Fitting a small binder to the helix and sheet edge of RlmH

A histidine sits at one end of a helical face on ribosomal RNA large subunit methyltransferase H (RlmH), from Eubacteriales. Alanines, a leucine and charged residues fill out that face, and an exposed beta strand runs alongside it. Here a 65-residue minibinder is altered against this site, with each variant built on and compared with the current lead, the best design so far. All structures and changes in binding come from computation, not measurement.

The target: MDIQILCVGKIKEEYFARAIAEYLRRLHRYANMKITEVADERAPETLSPAERAAVKKKEGARLHKFLRKDAVTIVLAVEGKSMTSEQFAETIRQYGLVGRSRLDFVIGGSLGLDPSILRQADLLLSFSRFTFPHQLMRLIALEQIYRAFRIINGEPYHK

The starting binder: DDDDDVTGILHIFIYEDDDDDDVTGVFVQYTNKDGDTFIDFYDLNDPKDMKALRKLLKKYKKAQQ

The predicted pose of the binder on its target:
């Protein structure tokens, strides 16, 4: 499998980078993993609805540069479909079985995602109704992907 | 649109085998000329990954000249 995690905003803290590195090392045997980070827009504390839309549109344009036409686009959003770890693992397994072996996971910035990105989603997925910082959301995504591969291969990890 | 330039390295971590201190992996977070950032892990026992890592470092060295 070829998996891209496409994110708005860059990992800045070393402790996040080291945690991500550990997951990528573990995942290397299961998938070709890549993380792509586009610049976020600097957002003032107060934004009008039009300014919010403009920020999301600029961030969306940067994401579109890296979205792959032949990939399954999985958008991470609080309003998405909830799954158990077993259901998520089965979803990933089924993509592999039907020849859809390229996956793009999309994580938005602080204001969320432009509608043009949402319209491209093959799956709108929620890991939790809680709101998380984008750097932590990357780690949550990597953990769930790793857990999915452990489940798919029948390897001890998920209890 | 495949960016040939590597203009900065933000993080690089080296992983060693616990038993024999051989370098087995490298994590790199790097930037291109457009300011996009990429994060990759290279398994040094995989010839494809070794080739990719050498190419990345060559591009970075060239950009520093």
């Amino acid at each position: 499998m070829d998996i891209q995690i496409l994110c708005v905003g860059k990992i800045k803290e070393e402790y996040f980078a080291r945690a991500i590195a550990e997951y990528l090392r573990r995942l290397h045997r299961y998938a070709n993993m890549k993380i792509t980070e586009v610049a976020d827009e600097r957002a003032p504390e107060t934004l009008s609805p039009a300014e919010r839309a403009a920020v999301k549109k600029k961030e969306g344009a940067r994401l579109h540069k890296f979205l792959r036409k032949d990939a399954v686009t999985i958008v991470l959003a609080v309003e998405g479909k909830s799954m158990t770890s077993e259901q998520f693992a089965e979803t990933i397994r089924q993509y592999g079985l039907v020849g859809r072996s390229r996956l793009d996971f999309v994580i938005g910035g602080s204001l969320g995602l432009d509608p043009s990105i949402l319209r491209q989603a093959d799956l709108l997925l929620s890991f939790s109704r809680f709101t998380f910082p984008h750097q932590l959301m990357r780690l949550i995504a990597l953990e769930q992907i790793y857990r999915a591969f452990r489940i798919i291969n029948g390897e001890p990890y998920h209890k | 649109d495949d960016d040939d330039d590597v203009t900065g390295i933000l993080h690089i971590f080296i992983y060693e085998d616990d038993d024999d201190d051989d370098v087995t992996g490298v994590f790199v977070q790097y930037t291109n000329k457009d300011g996009d950032t990429f994060i990759d892990f290279y398994d040094l026992n995989d010839p494809k990954d070794m080739k990719a890592l050498r190419k990345l470092l060559k591009k970075y060295k060239k950009a520093q000249q």

The binder presents a three-stranded sheet. His11, Phe13 and Tyr15 on its first strand, Phe27 on its second and Phe41 on its third cover the target helix from Glu14 to His28. The third strand also pairs with the target's strand, through backbone hydrogen bonds from binder Thr37 to target Glu37 and from binder Ile39 to target Ile35.

What does Asp36Glu do on the binder's third strand? The variant is predicted to bind about as tightly as the starting design. Like aspartate, the longer glutamate forms a salt bridge with target Lys65 and rests against Phe66, so the extra reach seems to add little.

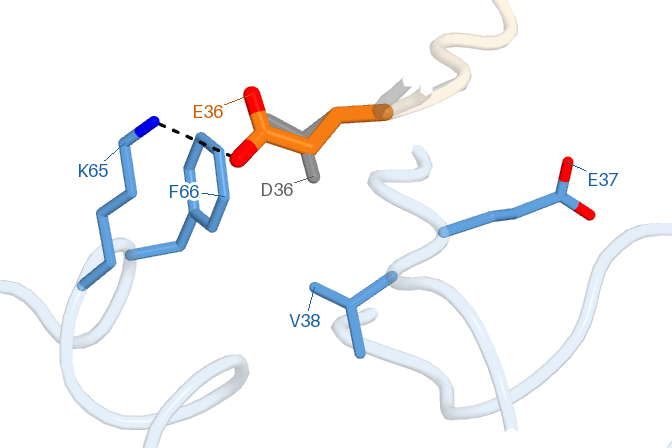
Asp36Glu near target Lys65 and Phe66, with the old side chain gray, the new one orange and target residues blue. Throughout, dashed lines are the polar contacts of just the one model drawn; the text goes by what most predictions agree on, which may be fewer bonds.

How do Phe13Tyr and Gln29Lys fare together? They are predicted to bind much more weakly. Binder Phe13 lies across target Glu14, Ala17, Arg18 and Ala21, whereas tyrosine only grazes Arg18. On the second strand, Lys29 keeps the glutamine's hydrogen bond to the backbone of target Ile11 but loses the one to Glu37. Binder His11 and Phe27 also leave target Ala17. Either substitution could be responsible.

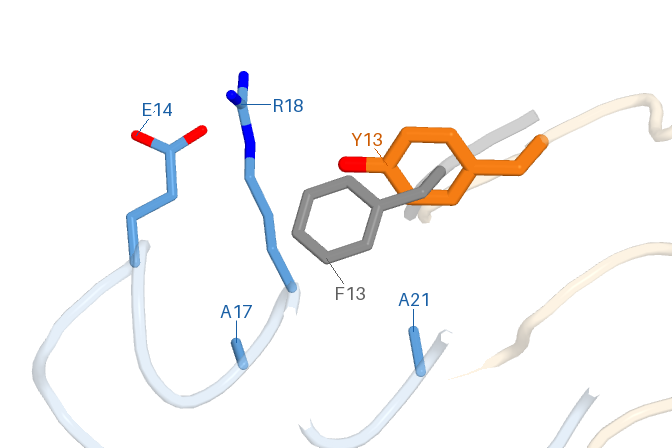
Phe13Tyr beside target Glu14, Ala17, Arg18 and Ala21.

And Gly8Asp with Phe13Val? Predicted binding is far weaker. Binder position 8, on the first strand, has no lasting contact with the target before or after. Valine at 13 only brushes target Arg18, which suggests it is too short to replace the ring, though the aspartate may do harm of its own.

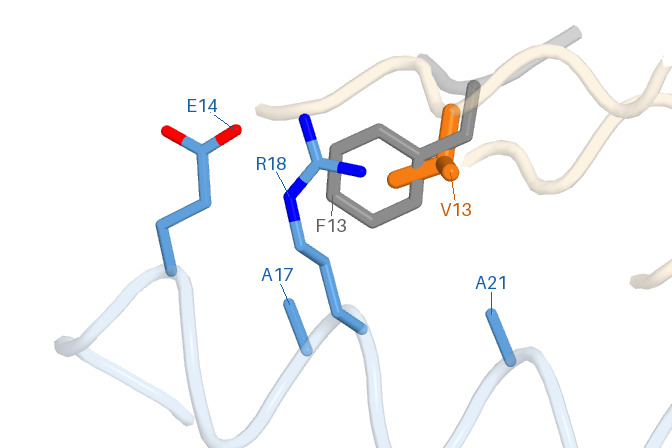
Phe13Val with target Glu14, Ala17, Arg18 and Ala21.

What happens with Phe13Gly alone? This variant is predicted to bind much more weakly. Glycine has no side chain to offer the helix, and binder His11 and Phe27 lose touch with target Ala17 and Leu24, respectively. A new hydrogen bond from binder Tyr15 to the backbone of target Glu22 does not compensate. The small alanines probably leave a shallow, nonpolar patch that a phenyl ring covers well.

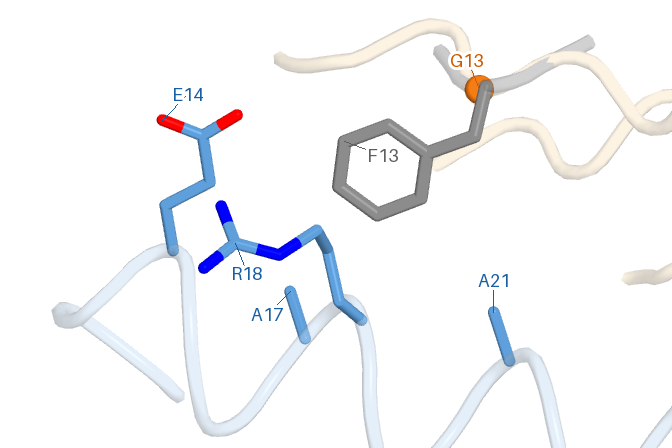
Phe13Gly with target Glu14, Ala17, Arg18 and Ala21.

Does Lys48Tyr, in the binder's helix, make a difference? Predicted binding is essentially unchanged. Neither side chain stays in contact with the target, which likely explains why trading a charge for a ring matters so little.

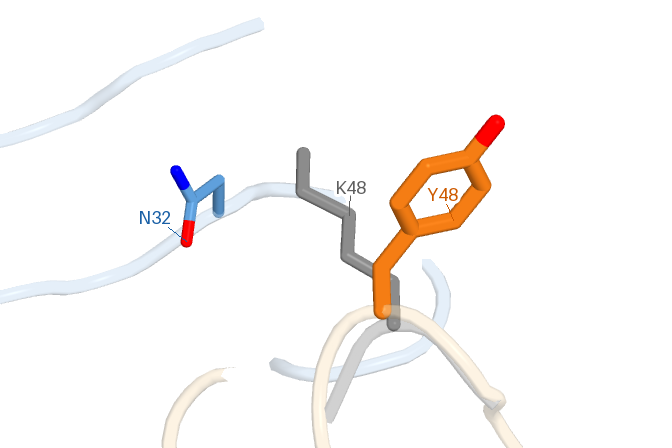
Lys48Tyr, shown with target Asn32.

What about Asp34Tyr plus Lys48Gln? The pair is expected to bind about as tightly as the current lead. In a binder loop, aspartate and tyrosine alike only skim target Lys65, and position 48 still has no stable partner on the target.

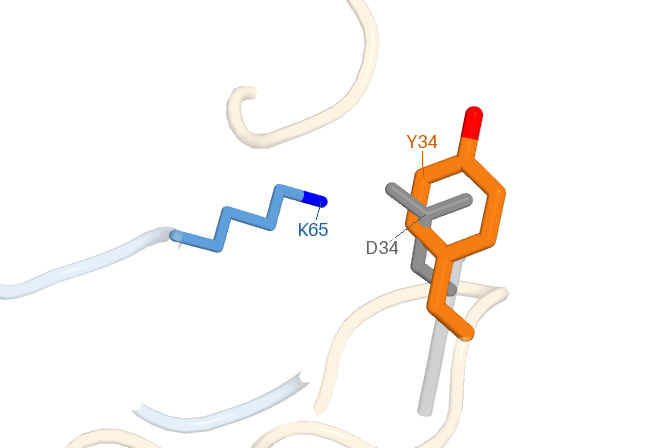
Asp34Tyr near target Lys65.

How does the first strand take His11Phe with Phe13Leu? The result is predicted to bind far more weakly. The original residues share target Glu14 and Ala17, but the variant cannot be placed reliably on the target, so its contacts are unknown. Losing the ring at 13 is a plausible cause, though not separable from the other substitution.

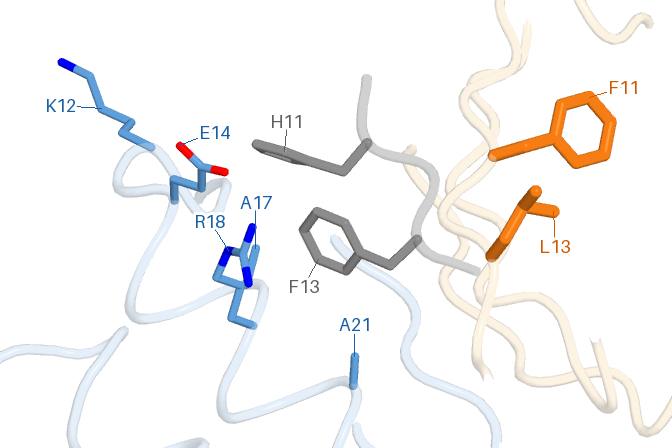
His11Phe and Phe13Leu with target Glu14, Ala17, Arg18 and Ala21.

What comes of Phe41Leu on the third strand? There is little change in predicted binding. Leucine keeps the ring's contacts with target Leu24 and Arg25 but gives up His28, and binder Asp49 loses its hydrogen bond to that histidine. Binder Phe13 and Phe27 also shed some contact, while Tyr15 gains a hydrogen bond to target Glu22, perhaps offsetting the losses.

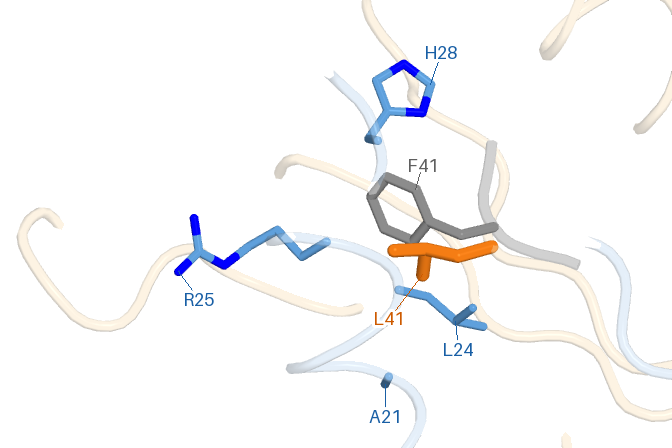
Phe41Leu beside target Leu24, Arg25 and His28.

What is the effect of Thr37Ser, on the same strand? It is predicted to bind more tightly, and becomes the current lead. Serine preserves the backbone pairing with target Glu37, adds a further hydrogen bond to that residue and touches Lys10. Without threonine's methyl group, the hydroxyl may be freer to face the glutamate.

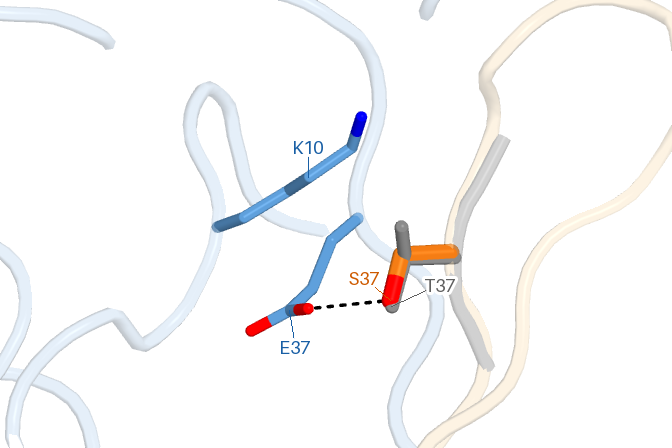
Thr37Ser next to target Lys10 and Glu37.

How do Tyr15Phe and Gln29Arg fare on this background? Together they are predicted to bind more weakly. Binder Phe15 adds target Ala21 to the tyrosine's contact with Arg25, and Arg29 forms a salt bridge with target Glu37 while still bonding to the Ile11 backbone. Yet binder His11 and Phe27 slip off target Ala17, and Ser37 leaves target Lys10. Those losses may outweigh the local gains.

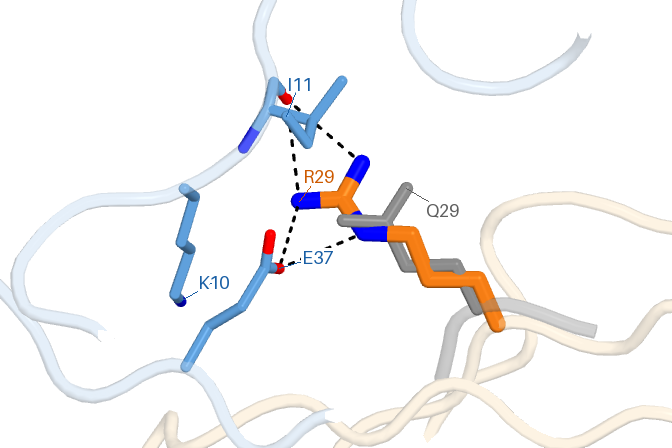
Gln29Arg with target Lys10, Ile11 and Glu37.

What follows from His11Phe with Phe38Tyr? Binding is predicted to be much weaker. In the current lead, binder His11 touches target Ala17, and Phe38, on the third strand, nestles among target Lys34, Thr36 and Phe66. The variant has no trustworthy modelled placement to explain the drop. Both variants carrying His11Phe fare badly, which casts suspicion on it without isolating it.

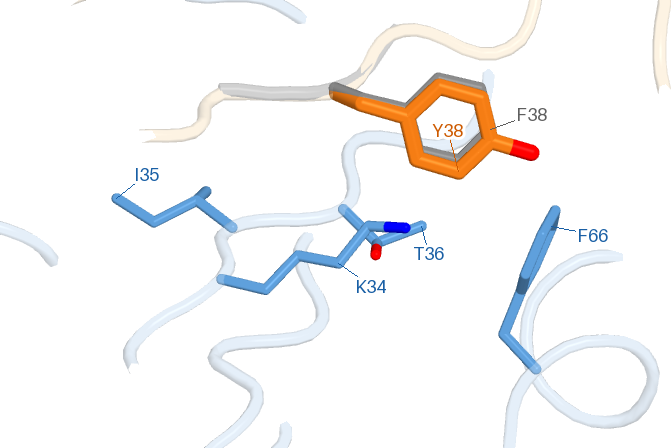
Phe38Tyr among target Lys34, Thr36 and Phe66.

And Phe27Lys combined with Ser37Asn? This pair is predicted to bind far more weakly. Asparagine keeps serine's contacts with target Lys10 and Glu37. Binder Lys27 still touches target Ala21 and Leu24, but trades the ring's contact with Ala17 for a hydrogen bond to its backbone, while binder His11, Phe13 and Gln29 each lose contacts. A charge on this nonpolar patch is the likelier problem, although neither substitution is tested alone.

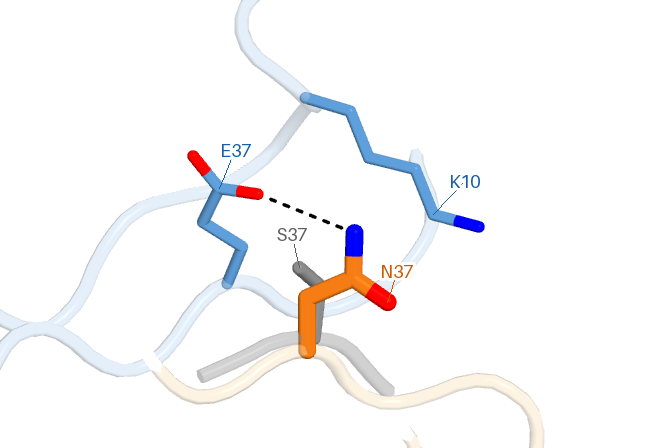
Ser37Asn next to target Lys10 and Glu37.

What do Gln29His and Phe38Pro do? They are predicted to bind much more weakly. The substitutions replace the binder's hydrogen-bonding partner for target Ile11 and Glu37 and its ring beside Phe66, and no dependable arrangement of the complex emerges. Proline lacks a backbone NH and suits strands poorly, so it may distort the very strand that pairs with the target.

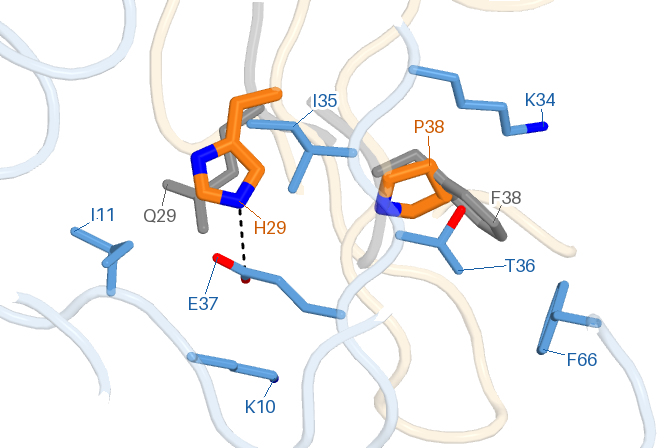
Gln29His and Phe38Pro with target Ile11, Lys34, Thr36, Glu37 and Phe66.

How does Tyr15Phe fare alongside Phe41Tyr? The variant is predicted to bind more tightly, and both substitutions enter the current lead. Binder Phe15 again reaches target Ala21 as well as Arg25. Tyr41 keeps target Leu24 and Arg25 and touches His28, which phenylalanine does not reach in the serine-bearing design. Fuller coverage of the helix may explain the gain, but the credit cannot be divided. The result also points to Gln29Arg as the likelier trouble in the earlier Tyr15Phe pairing.

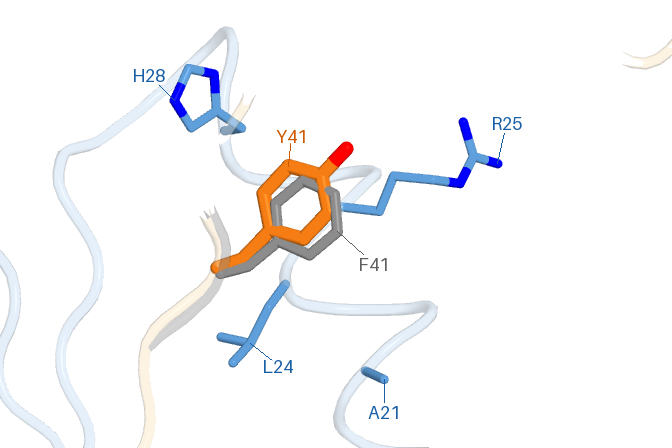
Phe41Tyr beside target Leu24, Arg25 and His28.

Does Thr31Glu, on the second strand, change anything? Predicted binding stays about level. Threonine only grazes target Lys10, whereas glutamate forms a salt bridge with it. An exposed ion pair may barely repay the cost of taking both charges away from water.

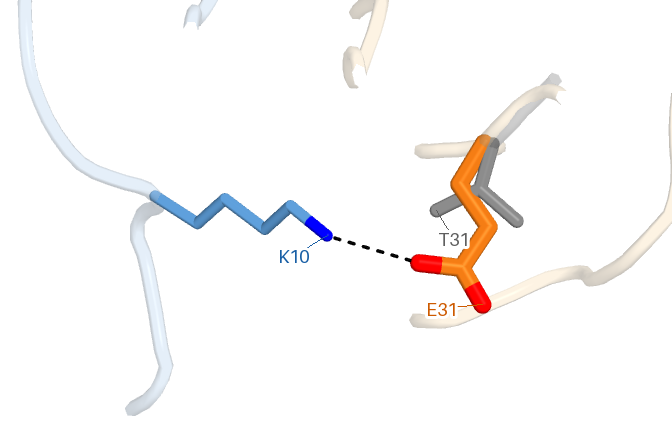
Thr31Glu near target Lys10.

What about Asp1Thr with Asp43Glu? The variant is expected to bind much as the current lead does. Threonine at the binder's N-terminus makes glancing contact with target Phe66, where aspartate has no steady partner. At 43, on the third strand, either acid rests against target His28.

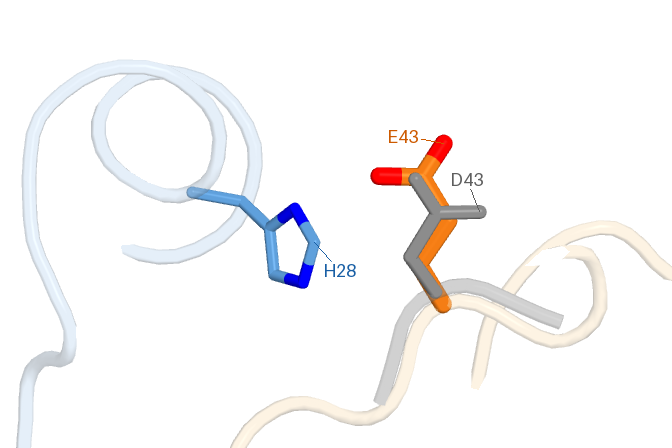
Asp43Glu beside target His28.

How do Asp36Val and Asp46Ser turn out? Predicted binding hardly moves. Valine stays against target Phe66, but the salt bridges to target Lys65 from binder position 36 and, in the current lead, Asp34 both disappear. Ser46, in a loop, drops a faint contact with target His28. The ion pairs with Lys65 appear dispensable.

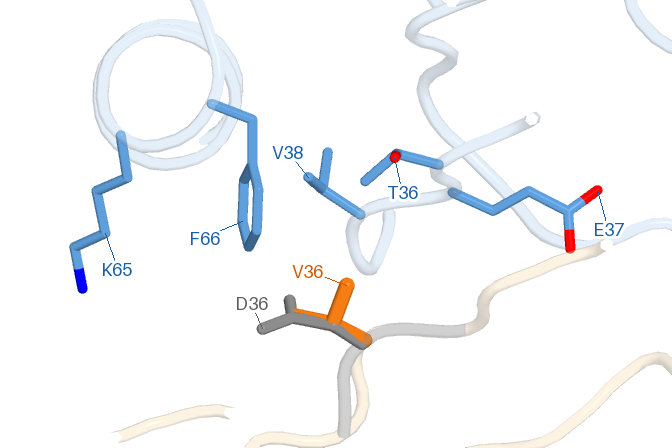
Asp36Val near target Lys65 and Phe66.

What does Phe38Val do by itself? It is predicted to bind more weakly. Valine retains target Lys34 but loses Thr36 and Phe66. Although valine generally suits a strand, it seems too short to span the gap from the target's strand to that aromatic ring.

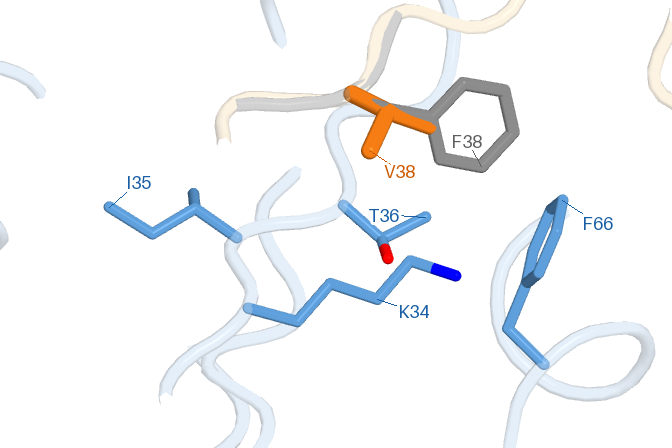
Phe38Val among target Lys34, Thr36 and Phe66.

And His11Arg together with Phe27Val? The pair is predicted to bind more tightly and is carried forward. Binder Arg11 keeps target Ala17 and adds a salt bridge to Glu14. Val27 gives up target Ala17 and Ile20 but holds Ala21 and Leu24. Elsewhere, binder Phe15, Ile39 and Asp40 gain target Glu22, Leu24 and Lys34, respectively, while Gln29 loses its bond to target Ile11 and Ile39 leaves Glu37. The new ion pair, a closer fit around the smaller valine, or both could account for the gain.

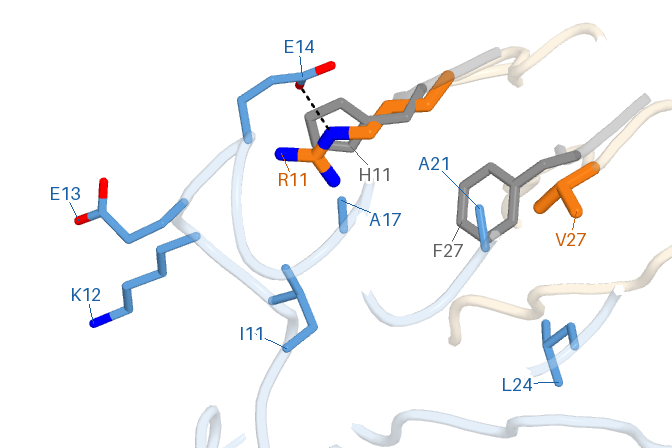
His11Arg and Phe27Val with target Glu14, Ala17, Ala21 and Leu24.

That variant is the best overall. It carries His11Arg, Tyr15Phe, Phe27Val, Thr37Ser and Phe41Tyr, has a confidently modelled interface, and is predicted to bind much more tightly than the starting design.

The final binder: DDDDDVTGILRIFIFEDDDDDDVTGVVVQYTNKDGDSFIDYYDLNDPKDMKALRKLLKKYKKAQQ

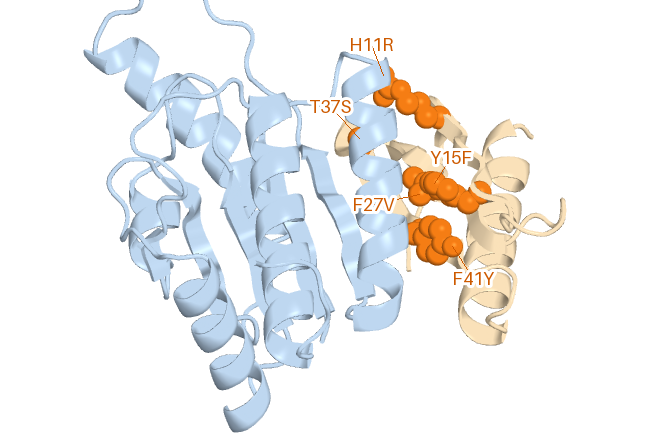
The final complex, with the target pale blue, the binder pale orange and side chains that differ from the start as orange spheres.

For this target, the predictions favor a sheet that covers the helix with largely nonpolar side chains while pairing with the exposed strand. The clearest preferences are for phenylalanine at binder position 13, over target Ala17 and Ala21, and at 38, reaching target Thr36 and Phe66. Binder positions 37 and 39 supply the backbone pairing, with serine preferred to threonine at 37 beside target Glu37.

Along the helix, the predictions favor two combinations in the binder: Phe15 with Tyr41, toward target Arg25 and His28, and Arg11 with Val27, facing target Glu14 and the Ala21–Leu24 patch. Glutamine is the safest choice at binder position 29, since every variant replacing it scores as a weaker predicted binder, though always with a second substitution present.

The predictions argue against shrinking the binder's rings at 13 or 38 and, less certainly, against tyrosine at either, phenylalanine at 11, lysine at 27 or proline in the pairing strand. Salt bridges to target Lys10 and Lys65 bring little predicted benefit, so covering the nonpolar patches and keeping the strands paired come first.